The surface covered by the binder is a shallow, mostly nonpolar groove on a peptidyl-prolyl cis-trans isomerase from Chloroflexota, bordered by charged and polar loops. Everything said here about structure and binding was computed; none of it was measured.

Target sequence: MHACLSQLKTTPTPTAGSANPPALTGTPVNLSGGLQYYDVRVGCGPAAQSGSNVSLEYTSWLKRRGKKFDSSYDRQGQPLTFQLGQGKVIPGFDQGLDGMKQGGERIIIIPPALGYGAQANGPIPANSVLIFDVVMGSIS
Starting binder sequence: DDELLEKLESLDRMPDAEAFMRIMFLGYQFVQDVREKGLKSEAERKRFKERYRRLKRAMRKLIRRIGGEDPQMKRNIKRAIDTMKRVVYRSEQ

Structure prediction before any mutation:
């Protein structure tokens, strides 16, 4: 067994969906449209790509004031599952997950154009920049 | 409560992907509100159960709108409904 598989067996059980966004370290990878990400941990095995079925945990915050607005950890840790790159989720999430590997953790900074855009919806103001912390589970 | 109705009505005017992400957020807010306030009185229980029913109705509407084309997304929404149900109908506090 490779060291990578041992890392995957270590449960990445962060404290349930932290109220505060994680500290960012290093230089982000810049993608099209102002999308950015930071790899906290690179996983193992095949990378997720368009068409992959992914299963993941996430927590999300508004960049402004760092206000948490969603987390799969607060739904009994039930992972979110969907087919990547097929427009099943907001574009920045769909695009920011590309290339992640199983067991990896990535922070994705989503500009409004790739997120919820100009339309406010309750506590998510118009033109919000979003922060997602994603732990990738299975990829198939 | 009237604010929730406006949020739920706005979902009908969104693309499926945006509506999905927003409904998951509204489900999260419900769970957090129940956990924070607790279910200590009959009035609170009744109010949260009504809010749960409205959210569930909107989530089931979204399941029908997604159709039979995406069983994973339907499952995501059904799991969110189940989580809300578990916290609002938990009899032991």
């Amino acid at each position: 067994m490779h060291a990578c598989l041992s890392q995957l067996k270590t449960t990445p059980t962060p404290t349930a969906g932290s109220a505060n966004p994680p500290a960012l370290t290093g230089t982000p990878v810049n993608l099209s449209g102002g999308l950015q990400y930071y790899d906290v941990r690179v996983g193992c095995g095949p990378a997720a790509q368009s068409g992959s079925n992914v299963s993941l945990e996430y927590t999300s915050w508004l960049k402004r004031r760092g206000k948490k607005f969603d987390s799969s950890y607060d739904r009994q840790g039930q992972p979110l599952t969907f087919q990547l790159g097929q427009g099943k989720v907001i574009p920045g999430f769909d695009q920011g997950l590309d290339g992640m590997k199983q067991g990896g953790e990535r922070i994705i900074i989503i500009p409004p154009a790739l997120g919820y855009g100009a339309q406010a919806n309750g506590p998510i103001p118009a033109n919000s920049v979003l922060i997602f912390d994603v732990v990738m589970g299975s990829i198939s | 409560d009237d604010e929730l109705l406006e949020k739920l009505e706005s979902l009908d005017r969104m693309p499926d992907a945006e509506a999905f992400m927003r409904i998951m957020f509204l489900g999260y807010q419900f769970v957090q509100d129940v956990r924070e306030k607790g279910l200590k009185s009959e009035a609170e229980r009744k109010r949260f159960k009504e809010r749960y029913r409205r959210l569930k109705r909107a989530m089931r509407k979204l399941i029908r709108r997604i159709g039979g084309e995406d069983p994973q997304m339907k499952r995501n929404i059904k799991r969110a409904i189940d989580t809300m149900k578990r916290v609002v109908y938990r009899s032991e506090q």

In the starting model, helix 2 of the binder supplied most of the contacts. Its F20 and M21 met the target's V89, M21 also reached I90 and F132, F25 lay against F69, P123 and I124, and Y28 touched K68, F69, D70 and D74. Charge pairs joined binder R35 to target D74 and binder D70 to target K88. Helix 4 added polar contacts, among them N76 with the backbone of T81. Each round below was compared with the incumbent, the best design up to that point.

The first round tested Y28->H on helix 2. Owing to this substitution, the complex was predicted to weaken greatly, and the incumbent stayed. Y28 had rested on the target's K68, F69, D70 and D74; for H28 the model gave no reliable placement. Histidine is also aromatic, and the contacts did not explain so large a loss.

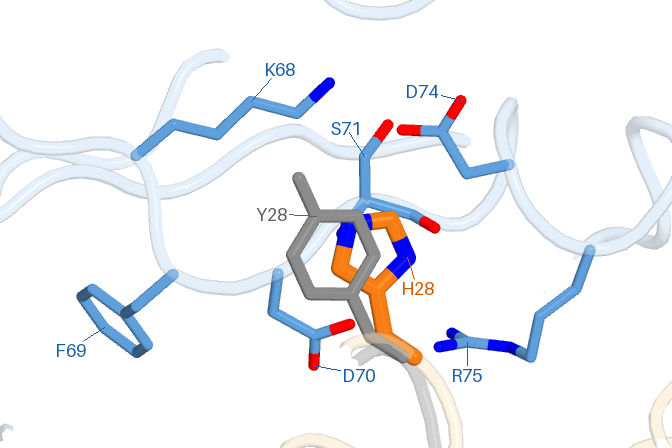
Y28->H, with the old side chain in gray, the new one in orange and target residues K68, F69, D70, S71, D74 and R75 in blue; the variant is laid onto the earlier design's pose. The close-ups each come from a single predicted structure, whose polar contacts are dashed; the discussion ignores those that don't recur across predictions.

The next round carried E18->Q, also on helix 2. Binding-wise, the variant was predicted to be much improved, and it became the incumbent. E18 had touched the target's Y116; Q18 kept that contact and added a side-chain hydrogen bond to the backbone of G115. The neutral amide probably suited this polar edge better than a carboxylate. Elsewhere, binder T83 gained a hydrogen bond to Q76, while M21 lost its contact with Y116.

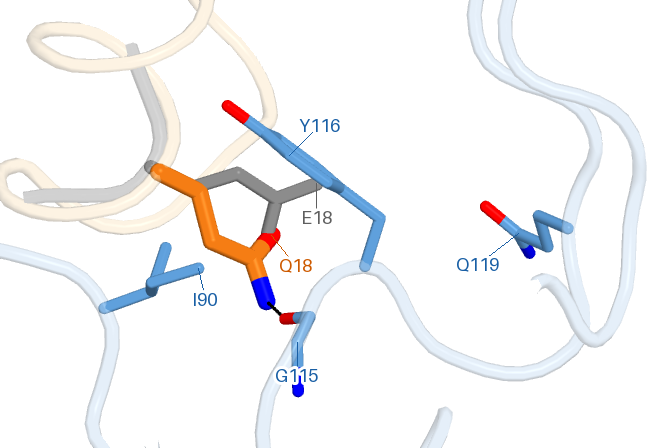
E18->Q, beside target residues I90, G115, Y116 and Q119.

A17->M and T83->A were then made together. With both in the binder, the complex with the target was expected to be far less stable, and the incumbent stayed. A17 had met the target's V89, and T83 had touched R75 and hydrogen-bonded to Q76; neither replacement was placed with confidence. Methionine's bulk may have crowded V89, but alanine also removed a hydroxyl, and the two effects cannot be separated.

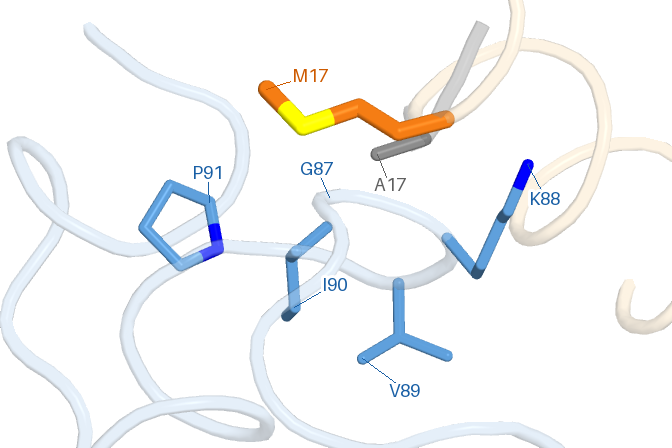
A17->M, beside target residues G87, K88, V89, I90 and P91.

M24->R came next, on helix 2. Owing to it, the complex was predicted to weaken greatly, so the incumbent was retained. M24 had lain against the target's R75, and the model found no dependable position for R24. A likely reason is that a charged side chain replaced a nonpolar one.

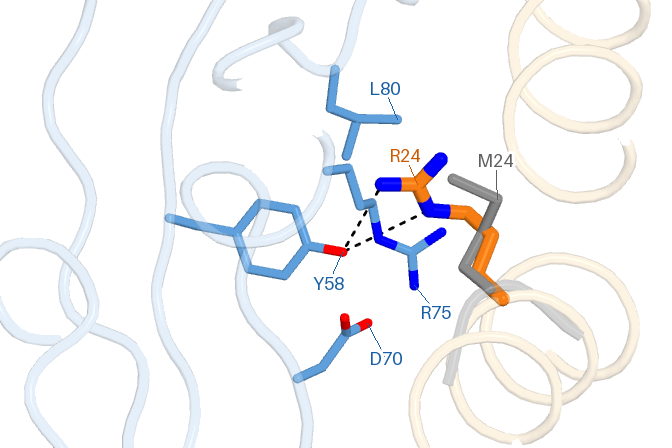
M24->R, beside target residues Y58, D70, R75 and L80.

The following round placed D70->F in a binder loop. Binding-wise, the variant was predicted to be severely impaired, and the incumbent stood. The binder's D70 had formed a salt bridge with the target's K88. Phenylalanine carries no charge and could not replace that pairing, which probably contributed to the loss; F70 itself had no trustworthy pose.

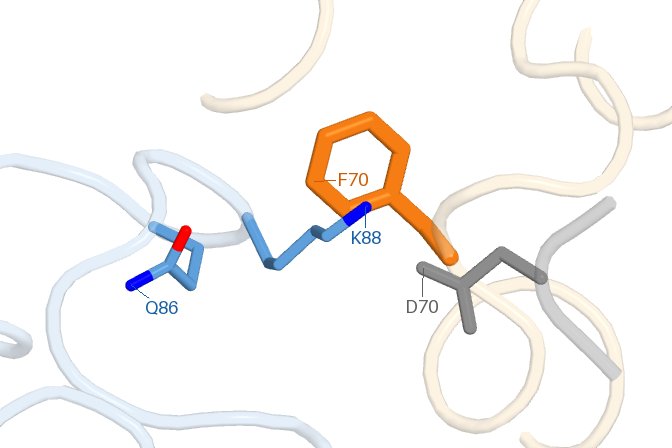
D70->F, beside target residues Q86 and K88, with the variant laid onto the earlier design's pose.

Position 24 was revisited with M24->E. With this residue in the binder, the complex was expected to be much less stable, and the incumbent was kept. Glutamate could in principle have paired with the target's R75, which M24 had touched, yet the model did not place it reliably. Together with the arginine result, this suggests that the site disfavors charge of either sign.

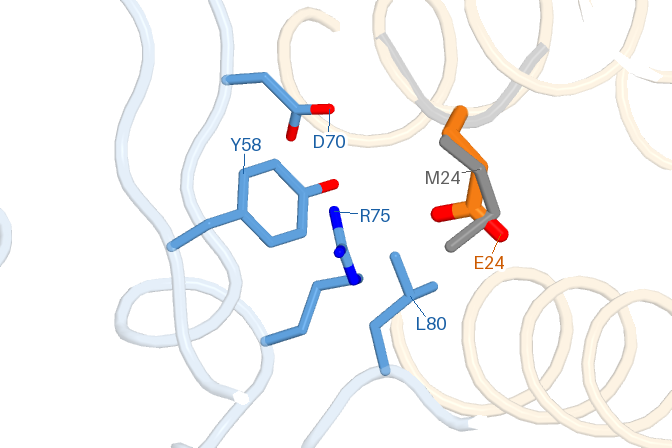
M24->E, beside target residues Y58, D70, R75 and L80, with the variant laid onto the earlier design's pose.

R22->M and Y28->R were combined in the next round. Owing to the pair, the complex was predicted to weaken greatly, and the incumbent remained. R22 had touched the target's N121 and I124 and hydrogen-bonded to N121, while Y28 had covered K68, F69, D70 and D74. Neither new side chain was confidently placed. Arginine at 28 gave up an aromatic ring, a possible cause, but the round could not assign blame to either change.

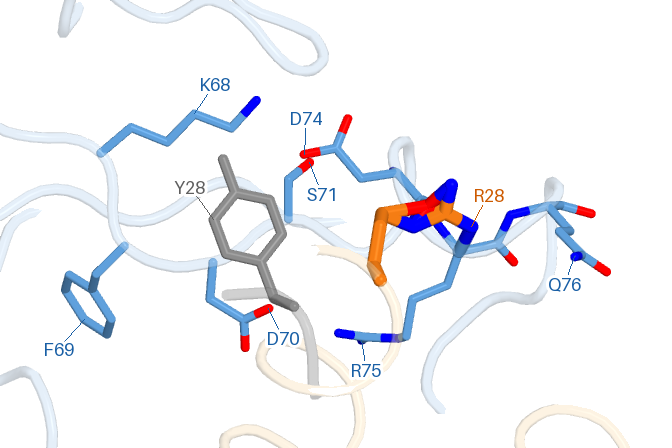
Y28->R, beside target residues K68, F69, D70, S71, D74, R75 and Q76.

M21->V followed on helix 2. Binding-wise, the variant was predicted to be much impaired, leaving the incumbent in place. M21 had reached the target's V89, I90 and F132, whereas V21 had no dependable pose. Valine is nonpolar too, but it is shorter, and probably filled this pocket less well.

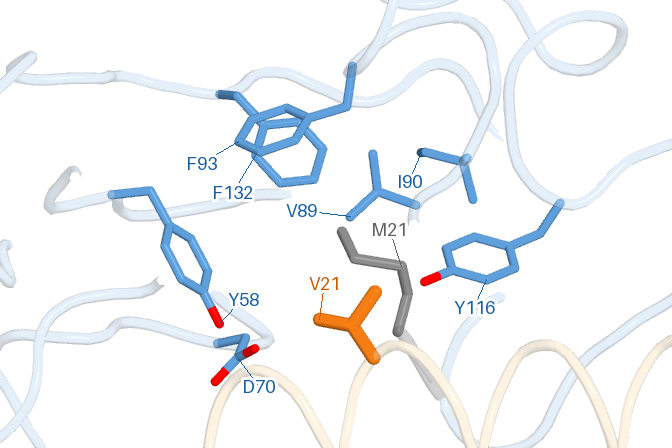
M21->V, beside target residues Y58, D70, V89, I90, F93, Y116 and F132.

The next variant paired F25->L with R79->E. With both in the binder, the complex was expected to be far less stable, and the incumbent was unchanged. F25 had met the target's F69, P123 and I124; R79 had touched Q78 and hydrogen-bonded to the backbone of P79. Both contacts were left without a confident replacement. The reversal of charge at 79 may have hurt, but the leucine could equally have been responsible.

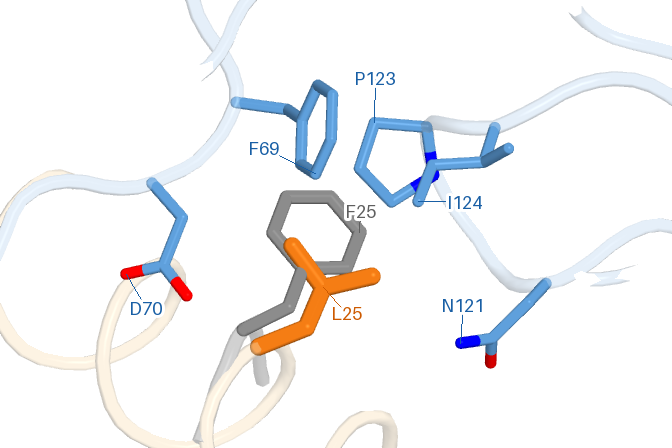
F25->L, beside target residues F69, D70, N121, P123 and I124.

F25->A was then tried alone. Owing to this substitution, the complex was predicted to strengthen, and the variant became the incumbent. A25 gave up the phenylalanine's contacts with the target's F69, P123 and I124 and touched only D70, while binder M21 regained Y116. The gain despite fewer contacts suggests that a bulky ring was not needed here, though the contacts do not show why alanine was better.

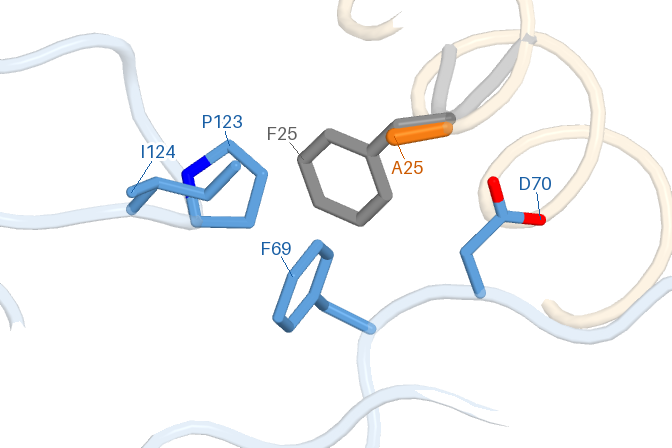
F25->A, beside target residues F69, D70, P123 and I124.

R22->M returned, this time with T83->S. Binding-wise, the variant was predicted to be improved, and it became the incumbent. R22 had touched the target's Y116 and N121 and hydrogen-bonded to the backbone of Q119. M22 lost that bond but added P123 and I124 to its contacts, a plausible benefit of a nonpolar side chain. S83 still touched R75, as T83 had. The round alone did not divide the credit.

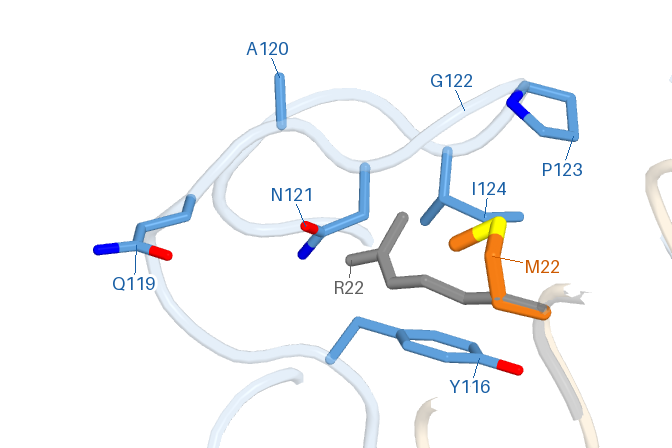
R22->M, beside target residues Y116, Q119, A120, N121, G122, P123 and I124.

S83->T then reversed one half of that pair. With threonine restored, the complex was expected to be about as stable as before, and the incumbent stayed. Both residues touched the target's R75, and binder R86 gained a hydrogen bond to Q76. Since serine and threonine were nearly equivalent here, most of the preceding gain probably came from R22->M.

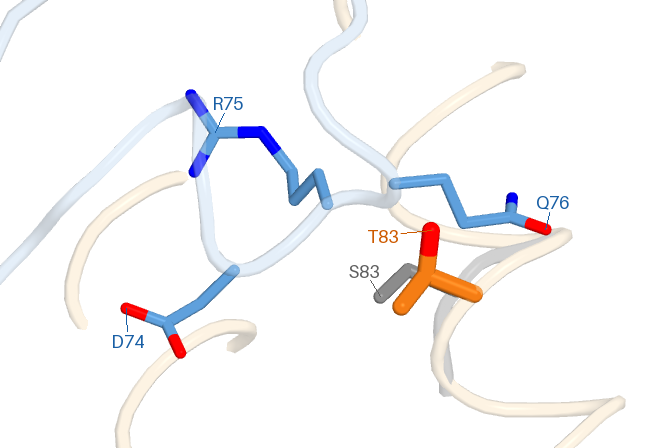
S83->T, beside target residues D74, R75 and Q76.

N76->Y was introduced on helix 4. Owing to it, the complex was predicted to weaken greatly, and the incumbent held. N76 had touched the target's L80 and hydrogen-bonded to the backbone of T81. Y76 made more contacts, with R75, Q78, P79 and L80, but lost the T81 bond. Elsewhere, F20 lost V89, A25 lost D70 and R35 lost its salt bridge with D74. The larger side chain may have disturbed the rest of the interface.

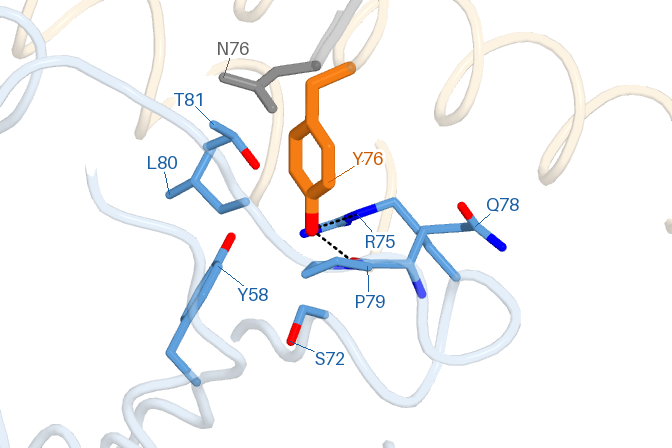
N76->Y, beside target residues Y58, S72, R75, Q78, P79, L80 and T81.

F20->Y and Q29->A came together on helix 2. Binding-wise, the variant was predicted to be badly impaired, and the incumbent stayed. Y20 still touched the target's L80 and V89, as F20 had, and Q29 had made only a marginal contact with P123, which A29 lost. Tyrosine's added hydroxyl may have been unwelcome beside two nonpolar residues, but the changes were not tested apart.

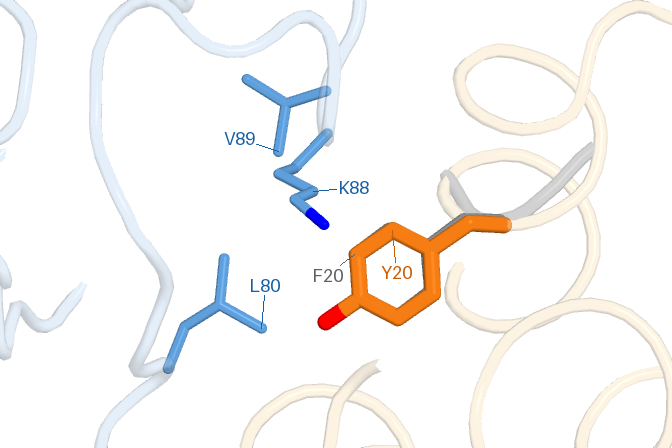
F20->Y, beside target residues L80, K88 and V89.

Y28->H was repeated in the newer background. With histidine there, the complex was expected to be about as stable as before, so the incumbent was kept. H28 retained the target's F69, D70 and D74, lost K68, and hydrogen-bonded to D74 and to the backbone of F69; R35 lost its salt bridge with D74. The effect of this substitution evidently depended on the surrounding design.

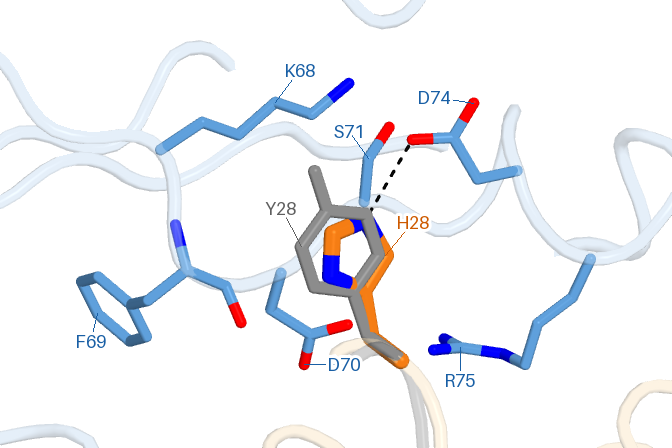
Y28->H in the later background, beside target residues K68, F69, D70, S71, D74 and R75.

K7->V and S83->N were paired next. Owing to them, the complex was predicted neither to strengthen nor to weaken appreciably, and the incumbent stayed. V7 touched the target's G122 just as K7 had. N83 kept the contact with R75 and added a hydrogen bond to the backbone of D74, without a visible benefit overall.

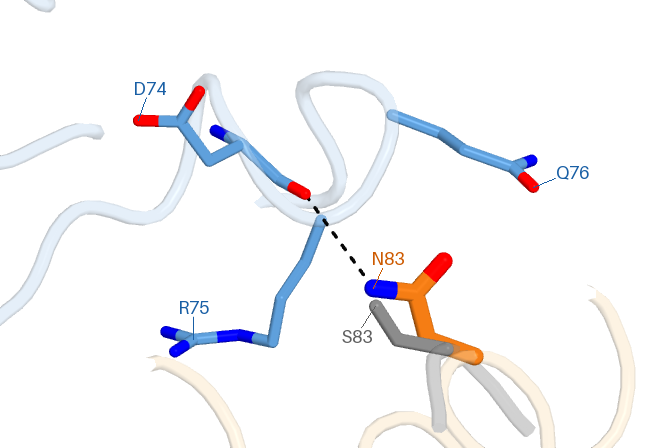
S83->N, beside target residues D74, R75 and Q76.

R35->W was tried at the end of the helix 2 contact surface. Binding-wise, the variant was predicted to be impaired, and the incumbent stood. R35 had formed a salt bridge with the target's D74; W35, being uncharged, could not, and found no steady contact. That loss may have mattered, although Y28->H had lost the same bridge at no net cost. Binder L26 also lost P123.

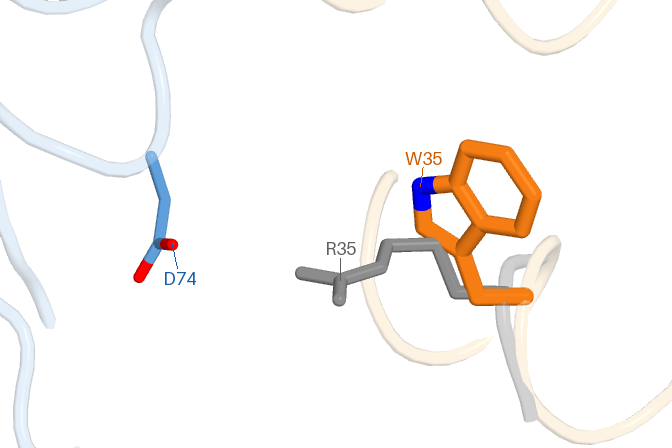
R35->W, beside target residue D74.

K7->E was combined with I66->V. With both in the binder, the complex was expected to be about as stable as before, and the incumbent was retained. E7 still touched the target's G122 despite its reversed charge, and residue 66 had no steady target contact before or after.

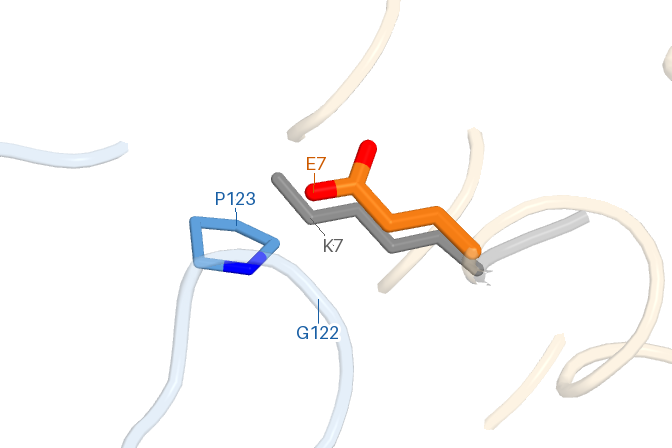
K7->E, beside target residues G122 and P123.

The best design overall was therefore the starting binder with E18->Q, F25->A, R22->M and T83->S, predicted to bind far better than the start.

Final binder sequence: DDELLEKLESLDRMPDAQAFMMIMALGYQFVQDVREKGLKSEAERKRFKERYRRLKRAMRKLIRRIGGEDPQMKRNIKRAIDSMKRVVYRSEQ

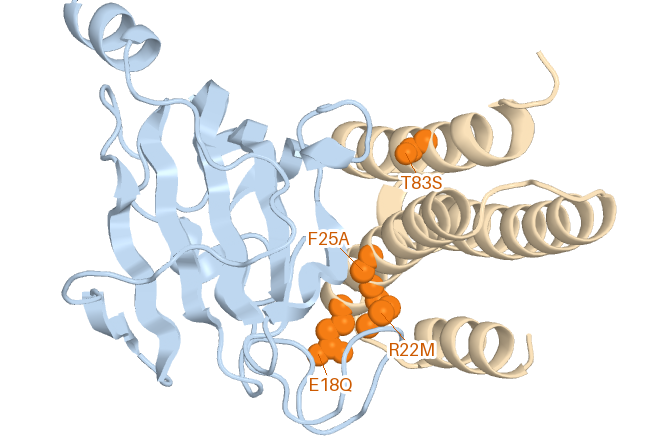
The whole final complex, with the target in pale blue, the binder in pale orange and the side chains that differ from the start as orange spheres.

For this target, the predictions favored a helix 2 with a nonpolar core: methionine at 21 for V89, I90, F93 and F132, uncharged methionine at 24 beside R75, and methionine at 22 across Y116, N121, P123 and I124. Phenylalanine at 20 and small alanine at 17 were the safer choices near V89, though their replacements were tested only in company. Position 25 favored alanine over phenylalanine; leucine remained unresolved. Glutamine suited position 18, and position 28 accepted tyrosine or, in the later background, histidine. At the charged rim, the predictions favored aspartate at 70 for K88 and, less firmly, arginine at 35 for D74. On helix 4, asparagine at 76 was preferred to bulky tyrosine, while 83 tolerated serine, threonine or asparagine. Position 7 appeared permissive. What the predictions warned against was charge at 24, shortening at 21, and extra contacts bought by disturbing the rest of the interface.